Editing an antibody against a TfoX C-terminal domain protein

The target is a TfoX C-terminal domain-containing protein from the Bacteroidota/Chlorobiota group, possibly just one domain of it. The site combines helices and short loops, mixing hydrophobic, polar and charged side chains. The binder is an antibody Fv. Every structure and binding verdict here comes from computation rather than experiment.

Target sequence: MSKKKIKNTALQKIKNLGPVSTIWLNSIDVHTIDDIKKLGPIVIYHMLKAHGYNVNILMVYALQGAIMDCHWNEIPDKLKKEFQKEIKNNSMKFI

Starting antibody: VH: EVQLEQSGAELMKPGASVKISCKATGYSIYDHPMEWIKQRPGHSLEWIGEIIQLLGRIYYNEKVKGKVTFTADASSNTAYMQLSSLTSEDSAVYYCARIGHAPSYWGQGTTLTVSS VL: DIELTQSPATLSVTPGDSVSLSCRASQSVVTLFHWYQQKSHESPRLLIKYTSRSESGIPSRFSGSGSGTDFTLSINSVETEDFGVYFCQQSYSRPVTFGGGTKLDIK

Numbering runs sequentially along each chain. Antibody residues are marked VH or VL, and all others belong to the target. Each step edits the current lead, initially the starting antibody, and is compared with it.

Q: VL Tyr92, in CDR-L3, rests against the target's His46. Does changing tyrosine 92 to valine improve predicted binding?

A: No, it is predicted to bind worse, and no reliable pose emerges. Valine is probably too short to cover His46 as the ring does.

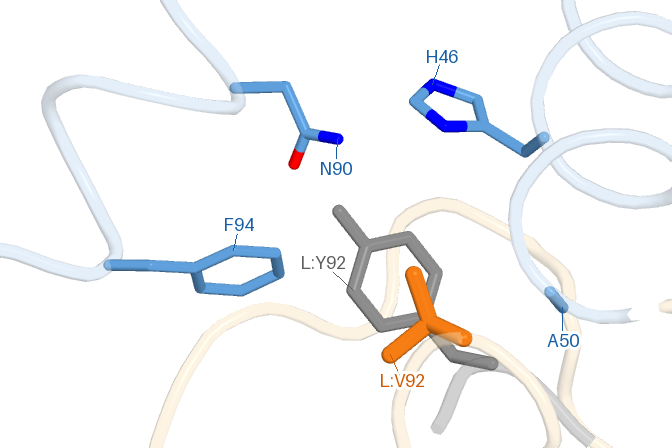
VL tyrosine 92 to valine near His46 and Asn90, with the old side chain gray, the new one orange and target residues blue. Throughout, dashed lines are the polar contacts of just the one model drawn; some don't hold up in repeat predictions, and the text doesn't count them.

Q: Are VH isoleucine 52 to valine, VH leucine 55 to lysine and VL tyrosine 92 to tryptophan together an upgrade or a downgrade? Both original CDR-H2 residues touch Ser27, VH Leu55 also meets Tyr53, and VL Tyr92 lies against His46.

A: A predicted downgrade, with the docking left uncertain. Three packing residues change at once, so none can be singled out.

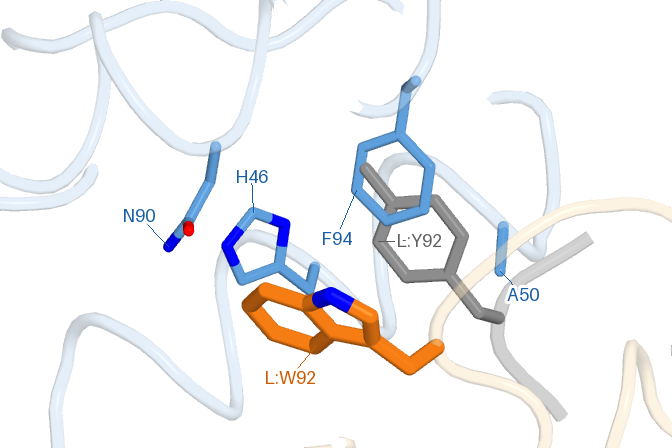
VL tyrosine 92 to tryptophan beside His46, Ala50, Asn90 and Phe94.

Q: VH Asp31, in CDR-H1, only grazes Asn26 and His31. Changing aspartate 31 to glycine would impair recognition. True?

A: True, as modelled, and the antibody finds no dependable position. Such faint contacts don't explain the loss, though glycine may loosen the loop.

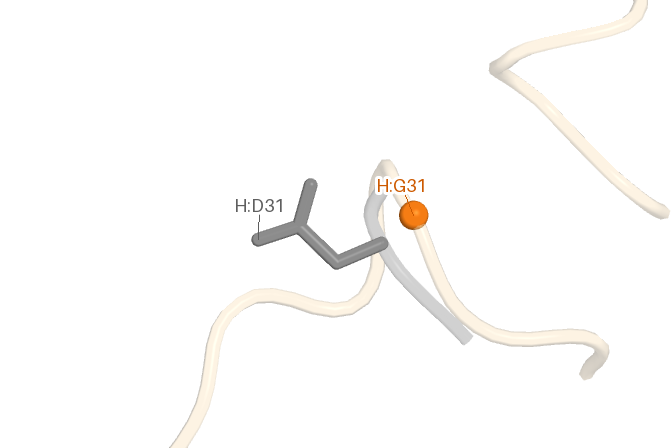
VH aspartate 31 to glycine, overlaid on the earlier pose, with no target residue close enough to draw.

Q: Do VH aspartate 31 to leucine, VH histidine 101 to tyrosine and VL arginine 94 to threonine improve binding? VH Asp31 is peripheral. VH His101, in CDR-H3, hydrogen-bonds to the Asp29 backbone and touches Val30, Asp35 and Leu39, while VL Arg94 bonds to the backbones of Ala50 and His51.

A: No, predicted binding falls and the pose is unresolved. Threonine probably lacks arginine's reach, but its share of the loss is unknown.

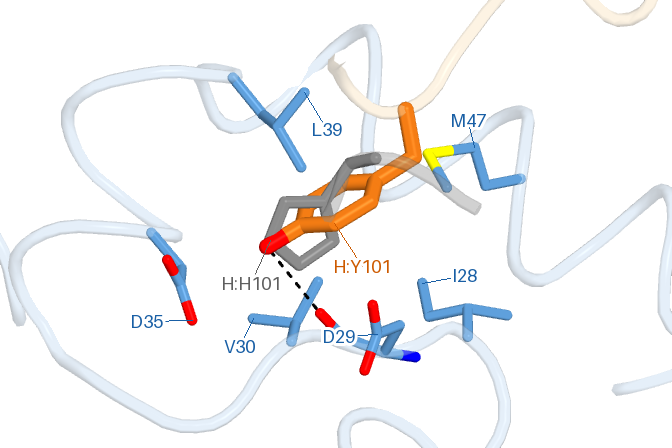
VH histidine 101 to tyrosine near Asp29, Val30, Asp35 and Leu39.

Q: VH Leu54, in CDR-H2, leans on Asn26 and Ser27. Is leucine 54 to aspartate an upgrade or a downgrade?

A: A computed downgrade, without a trustworthy pose. Pressing a charge against this helix, near the hydrophobic Ile23, probably sheds water without compensation.

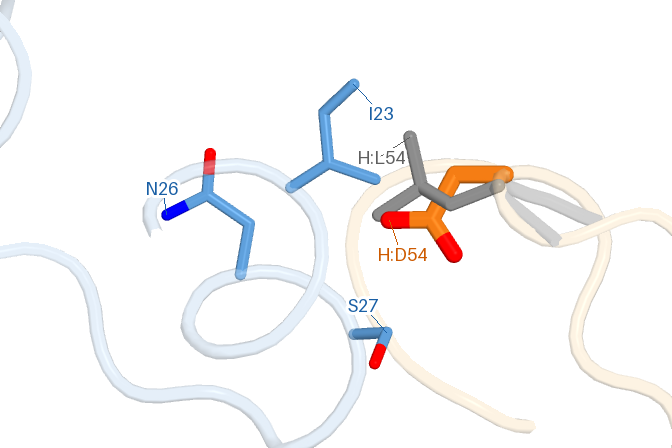
VH leucine 54 to aspartate, overlaid on the earlier pose beside Ile23, Asn26 and Ser27.

Q: VH His101 sits against Asp29 and its neighbours, VL Val30 touches His46 and Asn90, and VL Tyr92 also meets His46. Changing VH histidine 101 to asparagine, VL valine 30 to methionine and VL tyrosine 92 to valine would impair recognition. True?

A: True in the prediction, which settles on no clear arrangement. The valine edit already hurts alone, so we learn little about the other two.

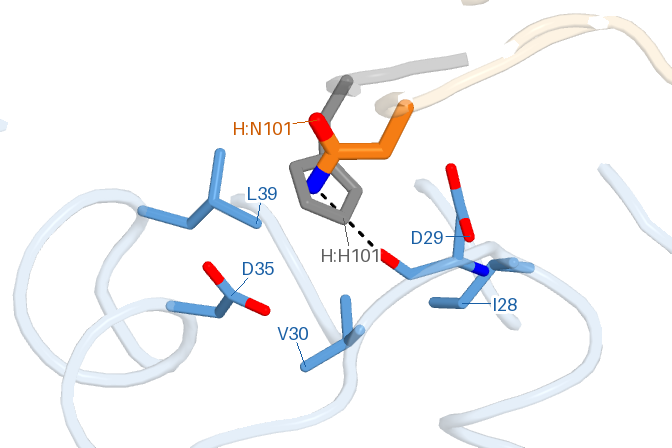
VH histidine 101 to asparagine near Asp29, Val30, Asp35 and Leu39.

Q: In VH, do isoleucine 52 to leucine, glycine 56 to aspartate and alanine 102 to lysine improve binding? VH Ile52 touches Ser27, VH Gly56 has no lasting contact, and VH Ala102, in CDR-H3, brushes Asp29.

A: Yes, predicted binding goes up, and all three edits enter the current lead. VH Lys102 lies along Asp29 and forms a salt bridge with Asp35, while VH Leu52 only skims the target and VH Asp56 stays clear. VH Leu54 trades Asn26 for Ile23, and VL Arg53 loses its backbone hydrogen bonds. A positive charge beside two aspartates is the likeliest benefit, although it is not tested alone.

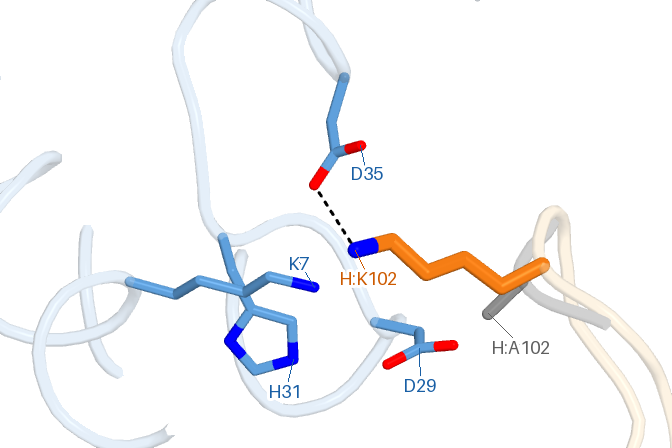
VH alanine 102 to lysine near Lys7, Asp29, His31 and Asp35.

Q: Are VH histidine 32 to tyrosine, VH histidine 101 to phenylalanine and VL valine 30 to isoleucine an upgrade or a downgrade? Both histidines hydrogen-bond to Asp29, and VL Val30 touches His46 and Asn90.

A: Neither; a sideways move in the prediction, so the current lead stands. VH Tyr32 bonds to His31 instead, VH Phe101 rests on Asp35, Lys38 and Leu39, and VL Ile30 keeps the same partners. New hydrogen bonds from VH Lys102 to Asp29 and VL Arg53 to Lys38 may offset those lost.

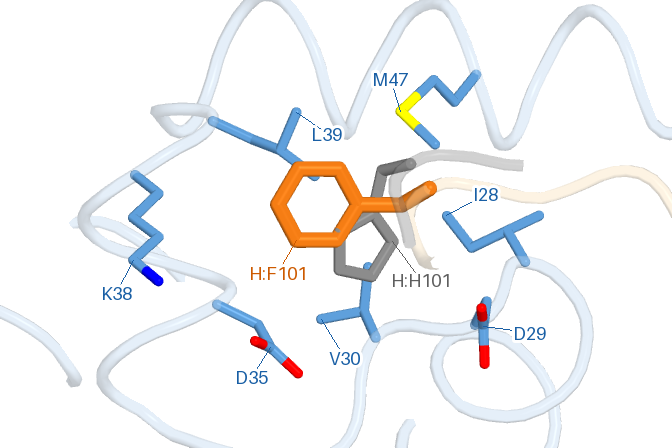
VH histidine 101 to phenylalanine near Asp29, Asp35, Lys38 and Leu39.

Q: VH Asp31 grazes Asn26 and Ser27, VH Arg57 bonds to the His51 backbone, and VL Leu32, in CDR-L1, covers His46 and Met47. Changing VH aspartate 31 to glutamate, VH arginine 57 to lysine and VL leucine 32 to glutamate would impair recognition. True?

A: True, and the predicted loss is large, leaving no credible pose. A charge against hydrophobic Met47 is a plausible culprit, but it is not isolated.

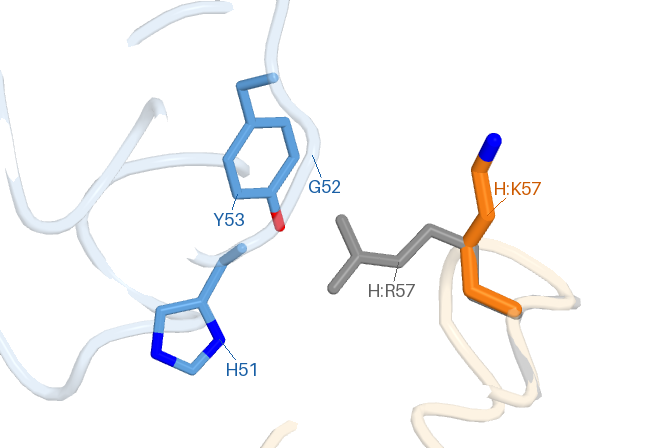
VH arginine 57 to lysine, overlaid on the earlier pose beside His51, Gly52 and Tyr53.

Q: VH Leu54 now rests on Ile23. Does leucine 54 to methionine improve binding?

A: No, predicted binding stays about the same, and leucine remains. Methionine settles against Asn26 and Ser27 instead. Given the aspartate result, hydrophobic character seems to matter more here than exact shape.

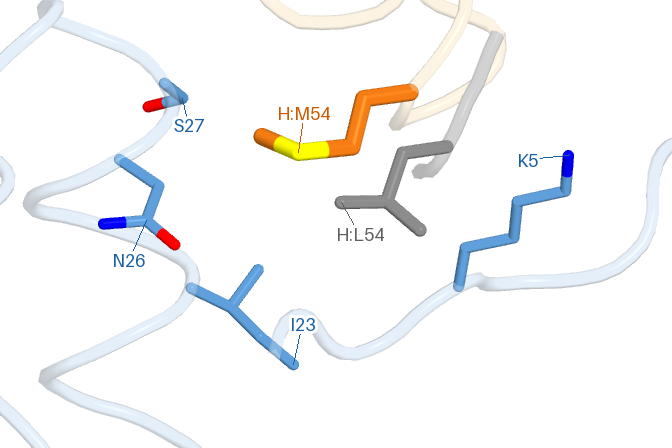
VH leucine 54 to methionine near Ile23, Asn26 and Ser27.

Q: Are VH proline 33 to glycine, VH leucine 52 to tryptophan and VL leucine 32 to phenylalanine an upgrade or a downgrade? VH Pro33 touches Ser27, VH Leu52 skims Ser27 and Tyr53, and VL Leu32 covers His46 and Met47.

A: A large predicted downgrade, with no convincing docking. The new rings could crowd the interface, or glycine could slacken CDR-H1.

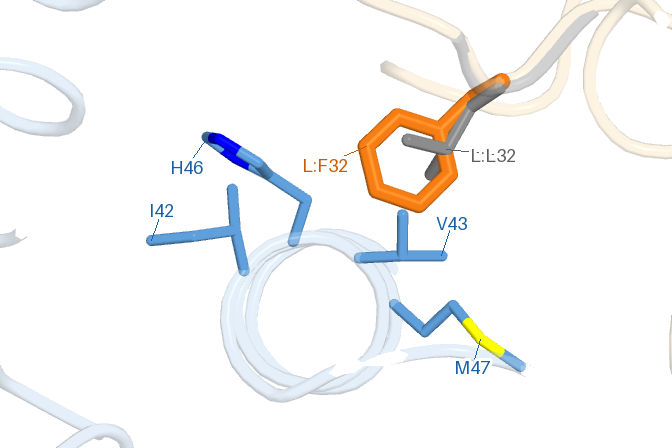
VL leucine 32 to phenylalanine, overlaid on the earlier pose near Val43, His46 and Met47.

Q: VH Arg57, in CDR-H2, hydrogen-bonds to the His51 backbone. Changing arginine 57 to methionine would impair recognition. True?

A: Not true; modelled recognition holds steady, and the edit is not kept. The pose shifts, bringing methionine onto Ser27. CDR-H1 gains contacts with Asp29 and His31, while packing on Ile23 and Tyr53 is lost, as is that of VL Tyr92 on His46. The exchanges appear to cancel.

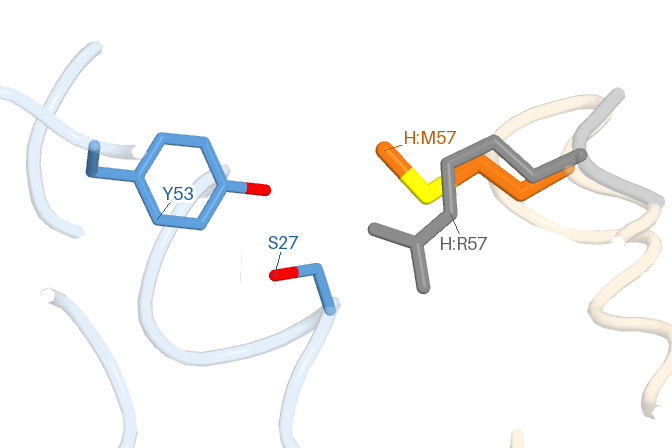
VH arginine 57 to methionine near Ser27 and Tyr53, with the old binder overlaid on the new pose.

Q: Do VH histidine 32 to leucine, VH arginine 57 to proline and VL tyrosine 92 to phenylalanine improve binding? The original residues bond to Asp29, bond to the His51 backbone and lie against His46, respectively.

A: No, predicted binding is far worse, and the placement is unreliable. All three lose hydrogen-bonding groups, and proline may distort CDR-H2, so the cause is ambiguous.

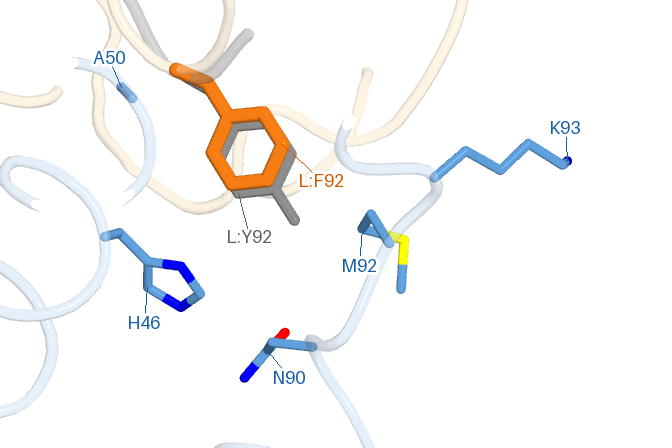
VL tyrosine 92 to phenylalanine near His46, Ala50, Asn90 and Lys93.

Q: In VH, are aspartate 31 to lysine, histidine 32 to tyrosine and leucine 54 to isoleucine an upgrade or a downgrade? VH Asp31 grazes Asn26 and Ser27, VH His32 bonds to Asp29, and VH Leu54 touches Ile23.

A: Neither; predicted binding is about level, and the current lead is unchanged. VH Lys31 remains peripheral, VH Tyr32 packs against Asp29 and bonds to His31, and VH Ile54 stays on Ile23. Each newcomer seems to do a job much like its predecessor's.

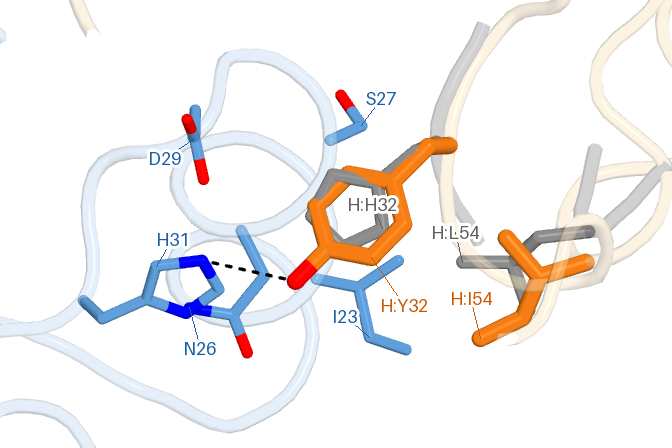
VH histidine 32 to tyrosine and leucine 54 to isoleucine near Ile23, Ser27, Asp29 and His31.

Q: VH Pro33, in CDR-H1, touches only Ser27. Changing proline 33 to phenylalanine would impair recognition. True?

A: Not true; predicted recognition improves greatly, and the edit joins the current lead. The ring reaches Ser27, Ile28, His51 and Tyr53, and a backbone-to-backbone hydrogen bond forms with Ser27. Nearby, VH Leu52 closes on Ser27 and VH Leu55 on Ile23. Phenylalanine probably helps twice over, filling space between target segments and supplying the backbone NH that proline lacks.

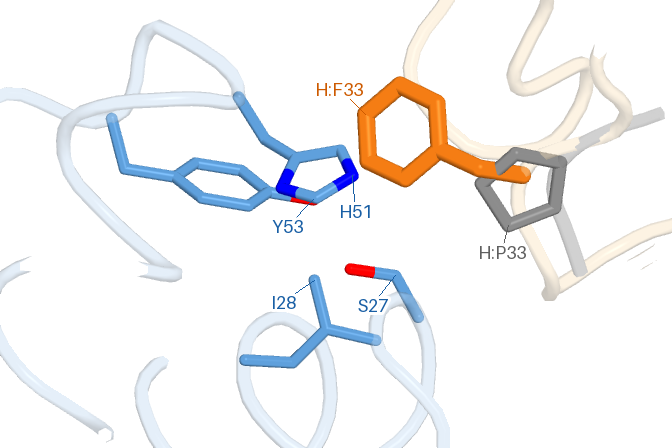
VH proline 33 to phenylalanine among Ser27, Ile28, His51 and Tyr53.

Q: Do VH histidine 101 to alanine, VH proline 103 to glycine and VL valine 30 to isoleucine improve binding? VH His101 bonds to the Asp29 backbone and touches Val30, Asp35 and Leu39. VH Pro103 has no stable contact, and VL Val30 meets His46 and Asn90.

A: Yes, predicted binding rises, and all three carry forward. VH Ala101 touches Met47 and makes a backbone-to-backbone hydrogen bond with Ile28, while VH His32 takes over bonding to the Asp29 backbone. VH Gly103 makes no steady contact, and VL Ile30 keeps only His46. A slimmer, more flexible CDR-H3 may sit closer, but the credit belongs to the set.

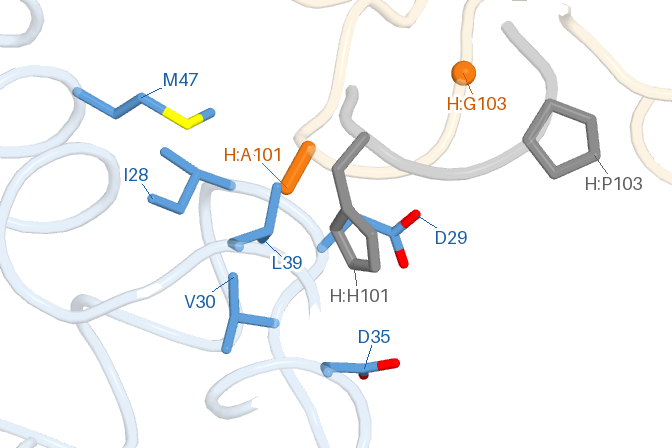
VH histidine 101 to alanine and proline 103 to glycine near Ile28, Asp29, Asp35 and Met47.

Q: Are VH phenylalanine 33 to isoleucine, VH lysine 102 to proline and VL tyrosine 92 to phenylalanine an upgrade or a downgrade? VH Phe33 spans Ser27, His51 and Tyr53, VH Lys102 pairs with Asp35, and VL Tyr92 touches His46 and bonds to the Asn90 backbone.

A: A large predicted downgrade. VH Ile33 keeps the Ser27 backbone bond but misses Tyr53, VH Pro102 loses the salt bridge, and VL Phe92 has no hydroxyl for Asn90. Any of these losses could contribute.

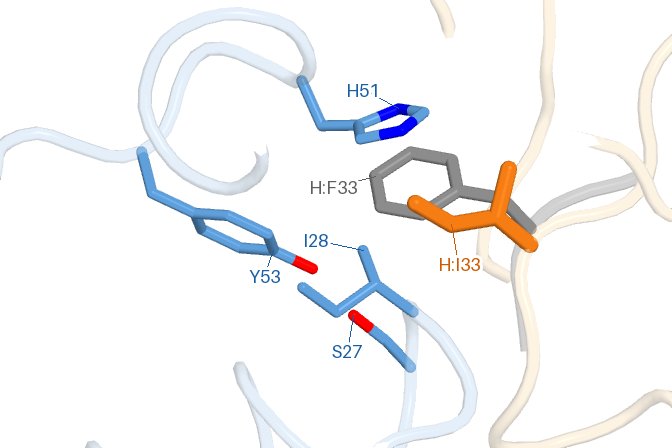
VH phenylalanine 33 to isoleucine among Ser27, Ile28, His51 and Tyr53.

Q: VH Ala101 touches Met47 and bonds to Ile28 through its backbone. Changing alanine 101 to glutamate would impair recognition. True?

A: True, the model expects weaker recognition. A backbone bond to Asp29 replaces those contacts, and the new negative charge lands near Asp35, which also loses its packing with VH Lys102. Repulsion is the likely reason.

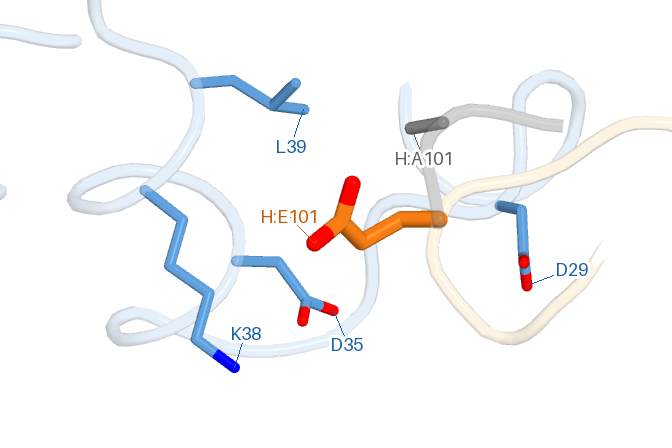
VH alanine 101 to glutamate near Asp29, Asp35, Lys38 and Leu39, with the old binder overlaid on the new pose.

The best design overall carries VH Phe33, Leu52, Asp56, Ala101, Lys102 and Gly103, plus VL Ile30. It is predicted to bind far better than the start, with a confidently modelled interface.

Final antibody: VH: EVQLEQSGAELMKPGASVKISCKATGYSIYDHFMEWIKQRPGHSLEWIGEILQLLDRIYYNEKVKGKVTFTADASSNTAYMQLSSLTSEDSAVYYCARIGAKGSYWGQGTTLTVSS VL: DIELTQSPATLSVTPGDSVSLSCRASQSVITLFHWYQQKSHESPRLLIKYTSRSESGIPSRFSGSGSGTDFTLSINSVETEDFGVYFCQQSYSRPVTFGGGTKLDIK

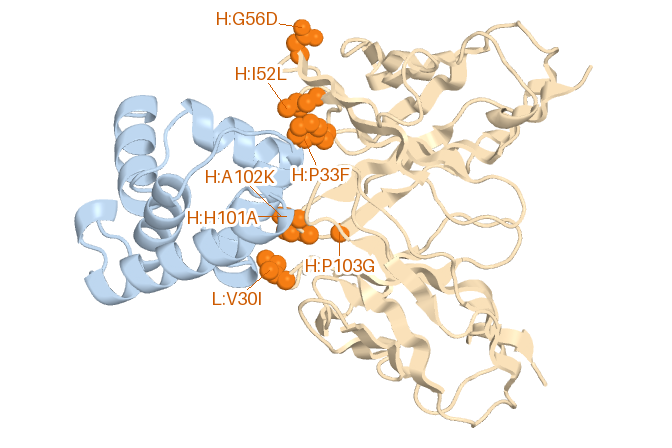
The final complex, with the target pale blue, the binder pale orange and side chains that differ from the start as orange spheres.

So what does this target want? Above all, the predictions favor an aromatic ring at VH 33, meeting His51 and Tyr53 while its backbone bonds to Ser27. They favor positive charge at the acidic patch, with VH Arg98 paired to Asp29 and VH Lys102 to Asp35, alongside a hydrogen bond from VH His32. A small, uncharged VH 101 works well in company with VH Gly103.

The modelled interface also relies on hydrophobic side chains at VH 54 and 55 over Ile23, and on VL Ile30, Leu32 and Tyr50 along the stretch from Leu39 to Met47. Tyrosine is favored at VL 92, with its ring on His46 and its hydroxyl available to Asn90. The predictions argue against acidic residues at VH 54 or 101, glycine at VH 31 and valine at VL 92. Replacing VL Leu32 also looks risky, though that evidence comes only from combined edits.